# Changing an antibody Fv against an antitoxin

The binder, an antibody Fv, covers a mostly helical surface of an antitoxin, where acidic side chains lie between a polar turn and a hydrophobic patch. All structures and binding outcomes here are computed rather than measured.

Target: MLHTNATSFRKNLFSLLENAVKYNECININTKIGNAVVISEDEYNSMVETLKILSNPAMKEKVMKGKDTPLSECMDESEVQW

Starting design: VH: EVQLQQSGPELVKPGASVKMSCKASGYRGTFSKNHWVKQKPGQGLEWIGYIIRLIDYAKYNEKFKGKATLTSDKSSSTAYMELSSLTSEDSAVYYCARGYIPIYWGQGTLVTVSA VL: DIVMTQSPATLSVTPGDRVSLSCRASQSIDNNLHWYRQKSHESPRLLIKYATTLESGIPSRFSGSGSGSDFTLSINSVEPEDVGVYYCQNTYGGSSTFGSGTKLEIK

In silico complex, binder last:
């Protein structure tokens, strides 16, 4: 996940959106009123489908036998400051 | 740049198995699917299935259950497909693709099953 | 299984022609329809996602229309580089089916 602030995000809007869309990089934006996350539509749809799979008891049981699935795995990428 | 690199061509005997790989570089999505698609020479595209690497969940086209096995290696961003009990009907190019739908495609792996 | 029917099977055109390729689903798939072009000896390339959304980097001469079960890919002025086979893909319900393809040729 890339960490930035509102000023840097505005300054680098196009390149940060390109990173999110093209490379599926998550962007955390620190603001005065809290943090926001920008993710690609593709990653969002994939996350929603994963949640639907895990919400089905039979499918959740199959999945959990094979692994632990913490959200930190989708954030194992190098943290990059902008 | 996002690149999907597939393993090289395979020449195999009937009855054998083959395992091919698809490695992504420049792609950081974790929840997205690794899709597999078959294309026989001069024919159309046929969806085999996908795997979600993060949760090791595979979904198959019914036609390929028992034929194809999808696996992944979480440490290397690599997806695998194994084809078992090969026949001449399995001779094809096999593509991998990444995304919620197939957005980024590998170059294909040619499998030739020769009696 | 949802059957995807593409027509015509082959379409021969002159550069500059406006063309339309048809894809029909055996049941409603809402907008879960995507279009690909495969050039000779190349991997498929996504052109249109969700029936109407042009993929980034695809020329604006390509457009998609339709919803439910009847879908159209349009090329408003065919260029020689557009030669190839065009596939529609259904992704309704998490399973997938490709159409049989439409081969686009230059006369």
């Amino acid at each position: 996940m890339l960490h930035t602030n509102a000023t840097s995000f505005r300054k680098n809007l196009f390149s940060l959106l390109e990173n999110a869309v093209k490379y599926n990089e998550c962007i955390n934006i620190n603001t005065k009123i809290g943090n926001a996350v920008v993710i690609s539509e593709d990653e969002y749809n994939s996350m929603v489908e994963t949640l639907k799979i895990l919400s089905n008891p039979a499918m959740k049981e199959k999945v959990m036998k094979g692994k632990d699935t913490p959200l930190s795995e989708c954030m194992d990428e190098s943290e990059v400051q902008w | 740049e996002v690149q999907l690199q597939q393993s090289g061509p395979e020449l195999v005997k009937p009855g054998a198995s083959v395992k091919m790989s698809c490695k992504a570089s420049g792609y950081r999505g974790t929840f997205s699917k690794n899709h597999w698609v078959k294309q026989k020479p001069g024919q159309g595209l046929e969806w085999i299935g996908y795997i979600i690497r993060l949760i090791d969940y595979a979904k198959y086209n019914e036609k390929f259950k028992g034929k194809a096995t999808l696996t992944s290696d979480k440490s290397s961003s690599t997806a695998y497909m194994e084809l078992s009990s090969l026949t001449s009907e399995d001779s094809a190019v096999y593509y991998c693709a990444r995304g919620y739908i197939p957005i980024y495609w590998g170059q294909g792996t040619l499998v030739t099953v020769s009696a | 299984d949802i059957v995807m029917t593409q027509s015509p099977a082959t379409l021969s055109v002159t550069p500059g022609d406006r063309v339309s390729l048809s894809c029909r689903a055996s049941q409603s798939i809402d907008n879960n329809l995507h279009w690909y072009r495969q050039k000779s000896h190349e991997s498929p390339r996504l052109l249109i996602k969700y029936a109407t959304t042009l993929e980034s980097g695809i020329p604006s001469r390509f457009s998609g229309s339709g919803s439910g079960s009847d879908f159209t890919l349009s090329i408003n002025s065919v260029e020689p580089e557009d030669v190839g086979v065009y596939y529609c893909q259904n992704t309704y319900g998490g399973s997938s089916t490709f159409g049989s393809g439409t081969k686009l040729e230059i006369k």

Numbering runs sequentially along each chain. Binder residues are marked VH or VL, and unmarked residues are the target's.

## VH F31T and Y57T

VH Phe31 in CDR-H1 packs against Glu43, Ser46, Met47, Thr50 and Cys74, while VH Tyr57 in CDR-H2 rests on Ile53 and Met59. With threonine at both, the prediction is, in short, far worse. No reliable pose emerges, perhaps because threonine cannot fill the space of either ring. The starting design stays.

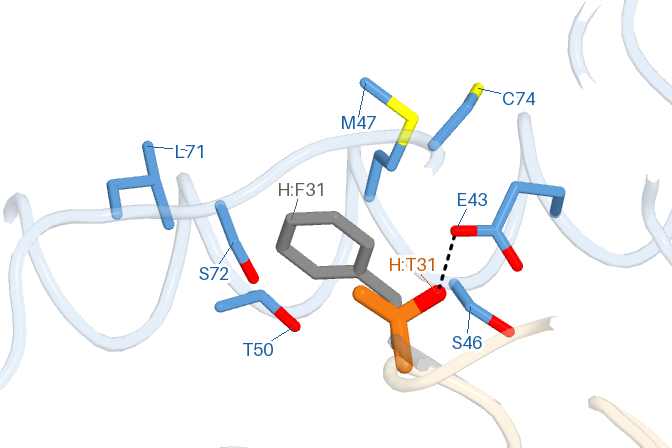
VH F31T near Met47 and Thr50, with the old side chain gray, the new one orange and target residues blue. Only one of the repeated predictions is pictured each time, with dashes for its possible hydrogen bonds; only those that persist from model to model count as bonds in the text.

## VH T30M and Y100I

VH Thr30 and VH Tyr100 (CDR-H3) make backbone hydrogen bonds to Glu43 and Asp42, respectively, and the tyrosine lies against Asn45, Ser46 and Glu49. With these changes, predicted association seems to hold. Both bonds survive, VH Met30 reaches Trp82, and VH Ile100 covers similar ground, suggesting that the ring is dispensable. Neither change is kept.

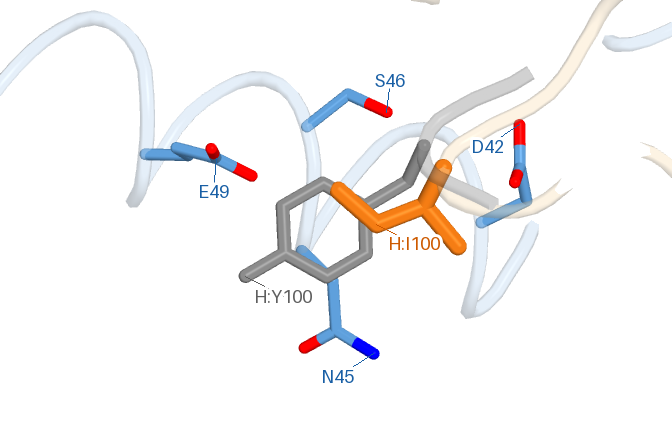
VH Y100I beside Asp42, Asn45, Ser46 and Glu49.

## VH I55Q and I103K

VH Ile55 in CDR-H2 nestles against Thr50, Ile53 and Val63, and VH Ile103 in CDR-H3 touches Asp42. What follows from changing them is weaker predicted binding. The pose is uncertain, but polar glutamine plausibly suits the hydrophobic patch poorly. The mutant is dropped.

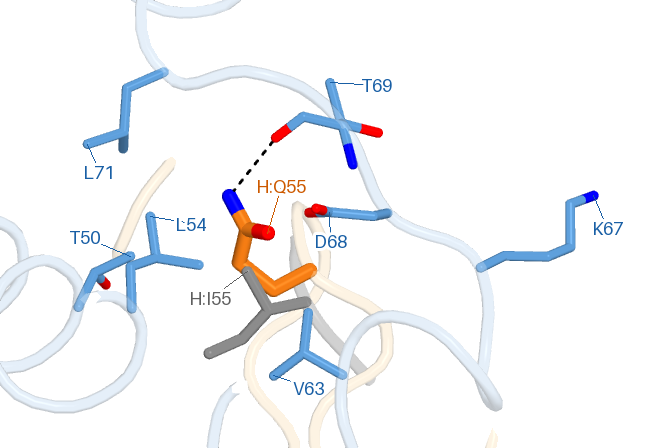
VH I55Q near Thr50, Leu54 and Val63.

## VH Y57Q and I101K

VH Tyr57 covers Ile53 and Met59, whereas VH Ile101 only grazes Asp42. This mutant is predicted to grip less firmly than the best design so far and is set aside. It has no dependable pose; losing the aromatic ring may be the cost, though the lysine could contribute.

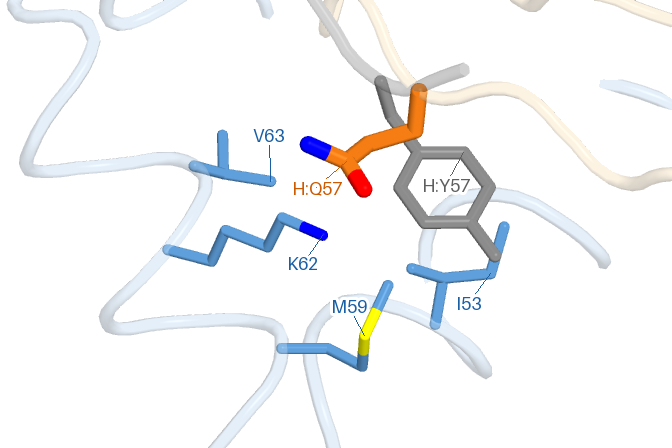
VH Y57Q beside Ile53, Met59 and Val63.

## VH F31D and Y100Q

VH Phe31 and VH Tyr100 both lie along the helix bearing Ser46. Predicted binding strength for this mutant is lower, so it is not kept. No convincing pose forms. Aspartate would put negative charge near Glu43 and strip cover from Met47, a likely penalty that cannot be separated from the glutamine's effect.

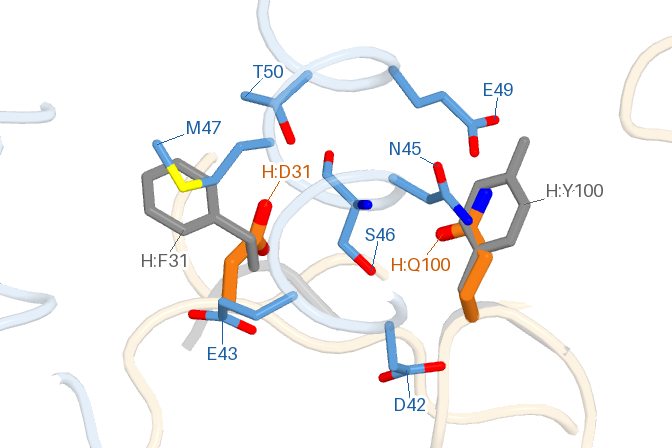
VH F31D and Y100Q laid onto the earlier pose, near Asp42, Glu43, Met47 and Glu49.

## VH R53K and VL S95P

VH Arg53 in CDR-H2 just brushes Lys67, and VL Ser95 in CDR-L3 has no lasting target contact. After these changes, predicted affinity is about the same. Neither new residue engages the target steadily, which probably explains the tolerance. The starting design remains.

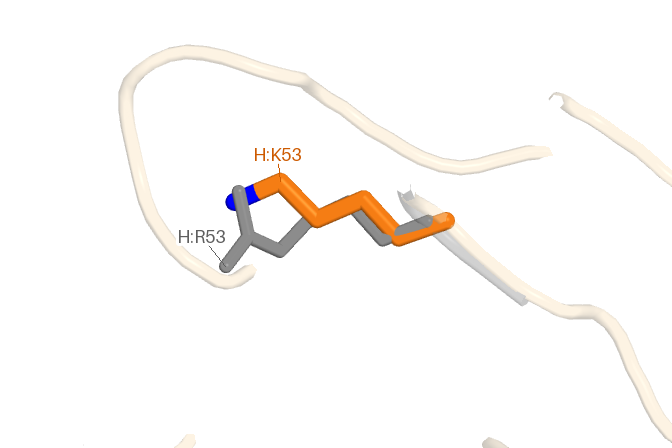
VH R53K, with no target residue close enough to draw.

## VH Y57N and Y104S

VH Tyr57 sits on Ile53 and Met59, and VH Tyr104 in CDR-H3 hydrogen-bonds to the Lys22 backbone. In a word, the prediction is worse, and the mutant is dropped. Its pose is unresolved, but three different polar replacements for VH Tyr57 have now accompanied losses, suggesting a need for its broad ring.

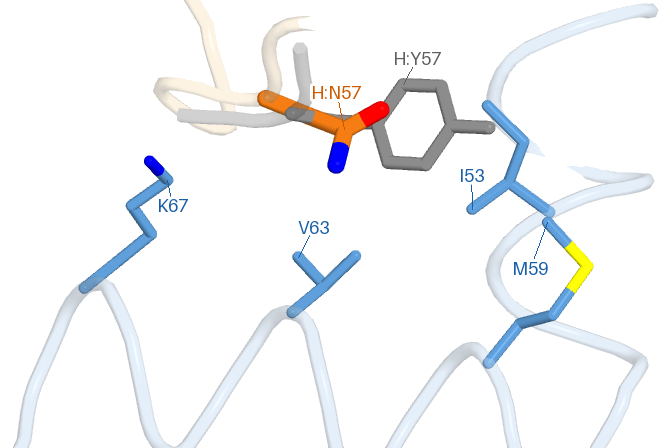
VH Y57N near Ile53, Met59 and Val63.

## VH S32G and VL Y92G

VH Ser32 in CDR-H1 skims Asp42, Glu43 and Ser46, while VL Tyr92 in CDR-L3 makes no steady contact. With two glycines, predicted association improves, and both are carried forward. VH Gly32 still hardly meets the target, but VH Arg28 now packs against Tyr23, and hydrogen bonds join VH Tyr100 to Glu49 and VL Tyr50 to Asn45. Removing side chains may let the loops settle, although neither change can be credited alone.

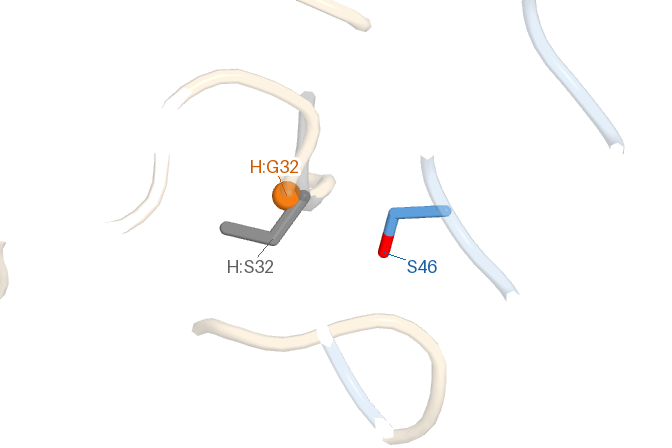
VH S32G near Ser46, with the old binder laid onto the new pose.

## VH Y27V and G32N

VH Tyr27 in CDR-H1 packs against Asn24 and hydrogen-bonds to Asp42; VH Gly32 lightly touches Glu43 and Ser46. The predicted consequence is impaired binding, so neither change stays. VH Val27 contacts Tyr23 and Asn24 but has no hydroxyl to offer. VH Asn32 bonds to Asn24, Asp42, Glu43 and Ser46, yet VH Phe31 loses a backbone bond to Glu43. New hydrogen bonds must repay the cost of shedding water, and these may not.

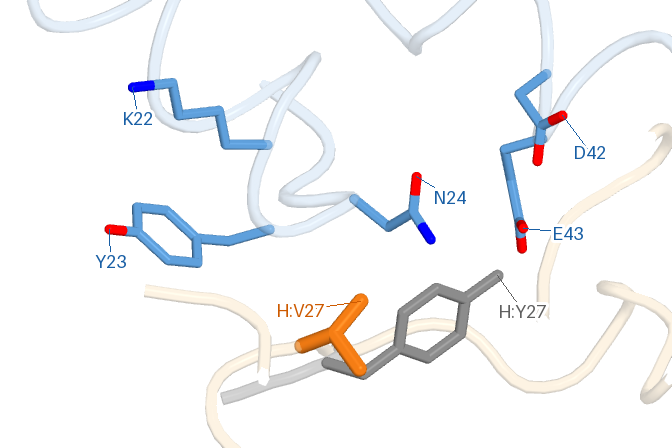
VH Y27V beside Tyr23, Asn24 and Asp42.

## VL D30G and S95T

Neither VL Asp30 in CDR-L1 nor VL Ser95 holds a target contact. The mutant is predicted to grip about as firmly as the best design so far, which stays. The new residues also make no steady contact, and the bond from VL Tyr50 to Asn45 disappears at little apparent cost.

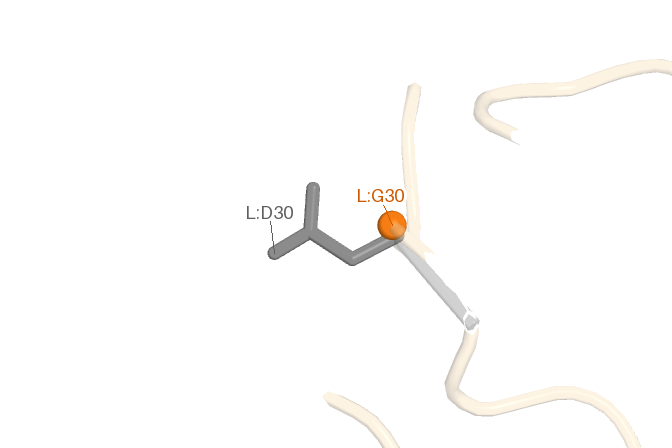
VL D30G, with no target residue within drawing range.

## VH R28Y and VL Y50F

VH Arg28 packs against Tyr23, pairs backbones with it and forms a salt bridge with Glu25. VL Tyr50 in CDR-L2 bonds to Asn45. Predicted binding strength is roughly level, and the changes are not kept. VH Tyr28 preserves the backbone bond and packs against Tyr23 and Glu25, perhaps offsetting the lost salt bridge. VL Phe50 only brushes Asn45, so the hydroxyl again looks optional.

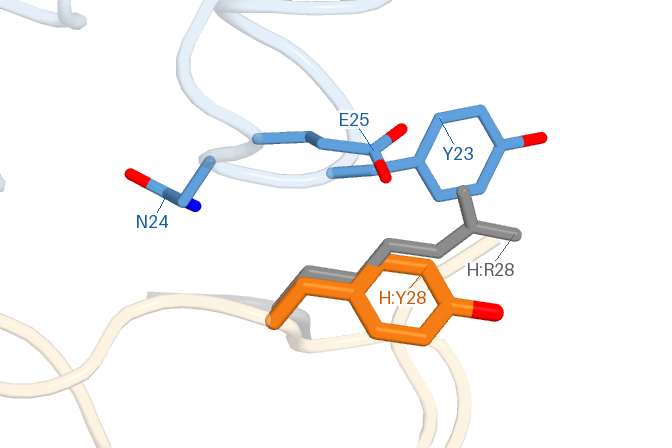
VH R28Y beside Tyr23, Asn24 and Glu25.

## VH N34T and Y104E

VH Asn34 in CDR-H1 has no steady target contact, while VH Tyr104 bonds to the Lys22 backbone. After these changes, predicted affinity is far higher, and both are kept. Neither new residue holds a contact. Instead, framework VH Val2 pairs backbones with Lys22, and VH Tyr27 packs against and bonds to Glu43. Removing the bulky tyrosine might admit the chain's N-terminus, but serine here accompanied a loss alongside VH Y57N, and the threonine's share is unknown.

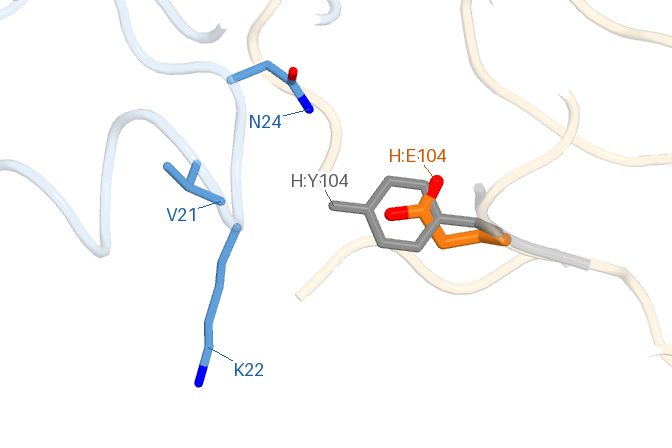
VH Y104E near Val21, Lys22 and Asn24.

## VH Y27F and G29N

VH Tyr27 packs against Asn24 and Glu43, bonding to the latter, and VH Gly29 pairs backbones with Asn24. The predicted verdict is far worse, and the mutant is dropped. VH Phe27 packs against Tyr23 instead, VH Asn29 loses contact, and the N-terminal bonds to Lys22 and Tyr23 vanish. The hydroxyl, glycine's flexibility or both probably hold this edge in place.

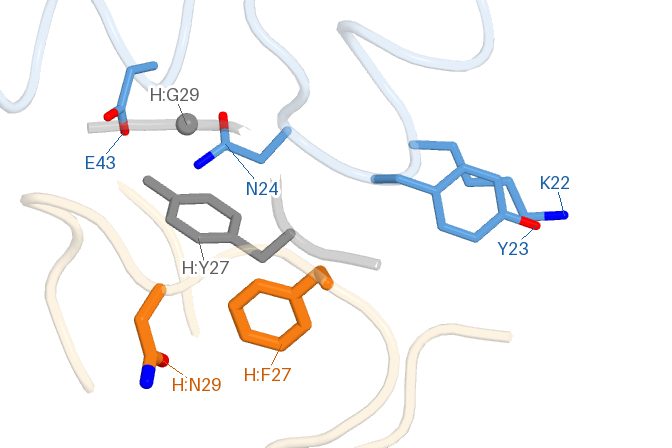
VH Y27F and G29N near Lys22, Tyr23, Asn24 and Glu43.

## VH R28I and L54K

VH Arg28 engages Tyr23 and Glu25, while VH Leu54 in CDR-H2 grazes Thr50. Predicted association deteriorates sharply, leaving the best design so far in place. There is no trustworthy pose. Since tyrosine was tolerated at VH 28, lost charge alone is an unlikely cause; isoleucine's branching or the new lysine may be responsible.

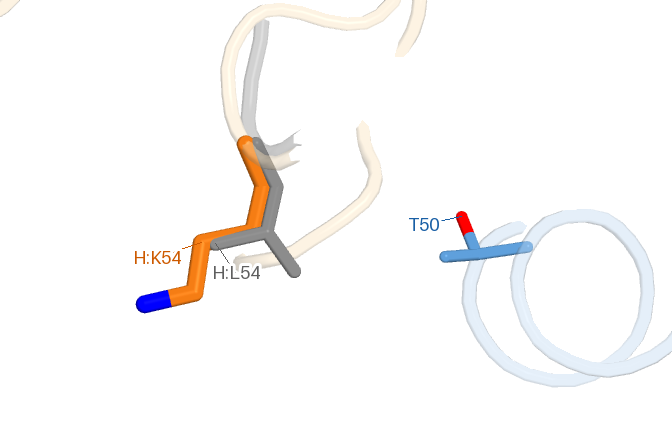
VH L54K near Thr50, laid onto the earlier pose.

## VH Y50E and I55R

VH Tyr50 in CDR-H2 hydrogen-bonds to Glu49, and VH Ile55 contacts Thr50, Ile53, Leu54 and Val63. A large loss of predicted binding follows, so neither change is kept. No clear pose emerges, but the glutamate could repel Glu49, and arginine would bring charge into a hydrophobic patch.

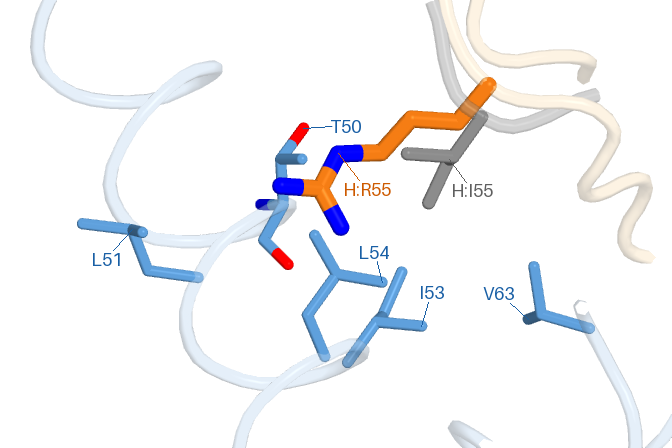
VH I55R laid onto the earlier pose, near Thr50, Ile53, Leu54 and Val63.

## VH I52S and I55S

VH Ile52 in CDR-H2 leans on Glu49, and VH Ile55 covers the hydrophobic patch. With two serines, the predicted grip is far weaker, and the mutant is discarded. The pose is uncertain; such small polar side chains probably leave gaps.

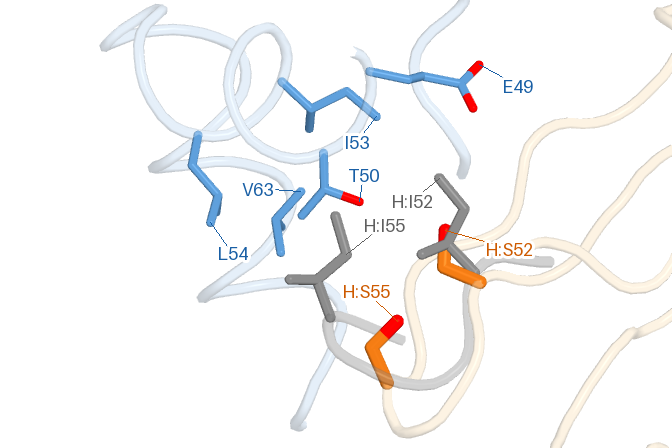
VH I52S and I55S laid onto the earlier pose, near Glu49, Ile53, Leu54 and Val63.

## The resulting design

The best design overall carries VH S32G, N34T and Y104E with VL Y92G. It is predicted to bind far better than the start, with moderate confidence in its interface.

Final design: VH: EVQLQQSGPELVKPGASVKMSCKASGYRGTFGKTHWVKQKPGQGLEWIGYIIRLIDYAKYNEKFKGKATLTSDKSSSTAYMELSSLTSEDSAVYYCARGYIPIEWGQGTLVTVSA VL: DIVMTQSPATLSVTPGDRVSLSCRASQSIDNNLHWYRQKSHESPRLLIKYATTLESGIPSRFSGSGSGSDFTLSINSVEPEDVGVYYCQNTGGGSSTFGSGTKLEIK

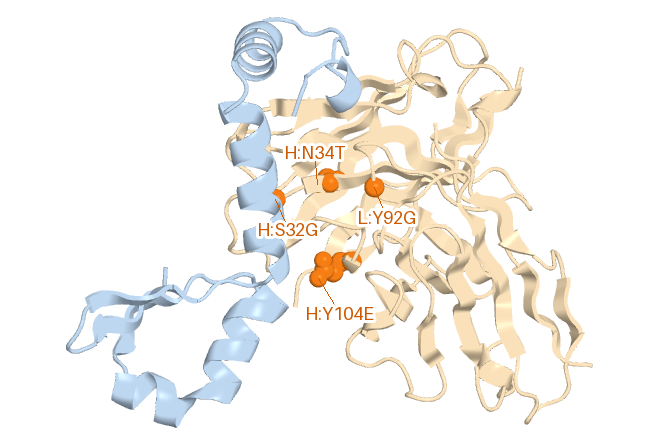
The final complex, with the target pale blue, the binder pale orange and changed side chains as orange spheres.

## What this target wants

The predictions favor a mainly VH interface, though paired changes make each position's role an inference. Keep aromatic VH Phe31 over Met47 and Thr50, and VH Ile55 and VH Tyr57 on the patch around Ile53 and Val63. Avoid polar or charged replacements at all three.

At the Lys22 to Glu25 turn, the predictions favor preserved backbone bonds, with VH Gly29 and hydroxyl-bearing VH Tyr27. VH 28 accepts arginine or tyrosine, VH 100 accepts tyrosine or isoleucine, and VH 32 fares best as glycine. Retain VH Thr34 with VH Glu104, and VL Gly92, despite their lack of steady contacts.

The acidic residues meet positive partners in the final model: VH Lys33 at Glu49, VH Arg98 at Asp42 and VL Lys49 at Glu41. Keep these, along with VH Tyr50 and VH Ile52 at Glu49, and avoid placing negative charge directly against Glu43 or Glu49.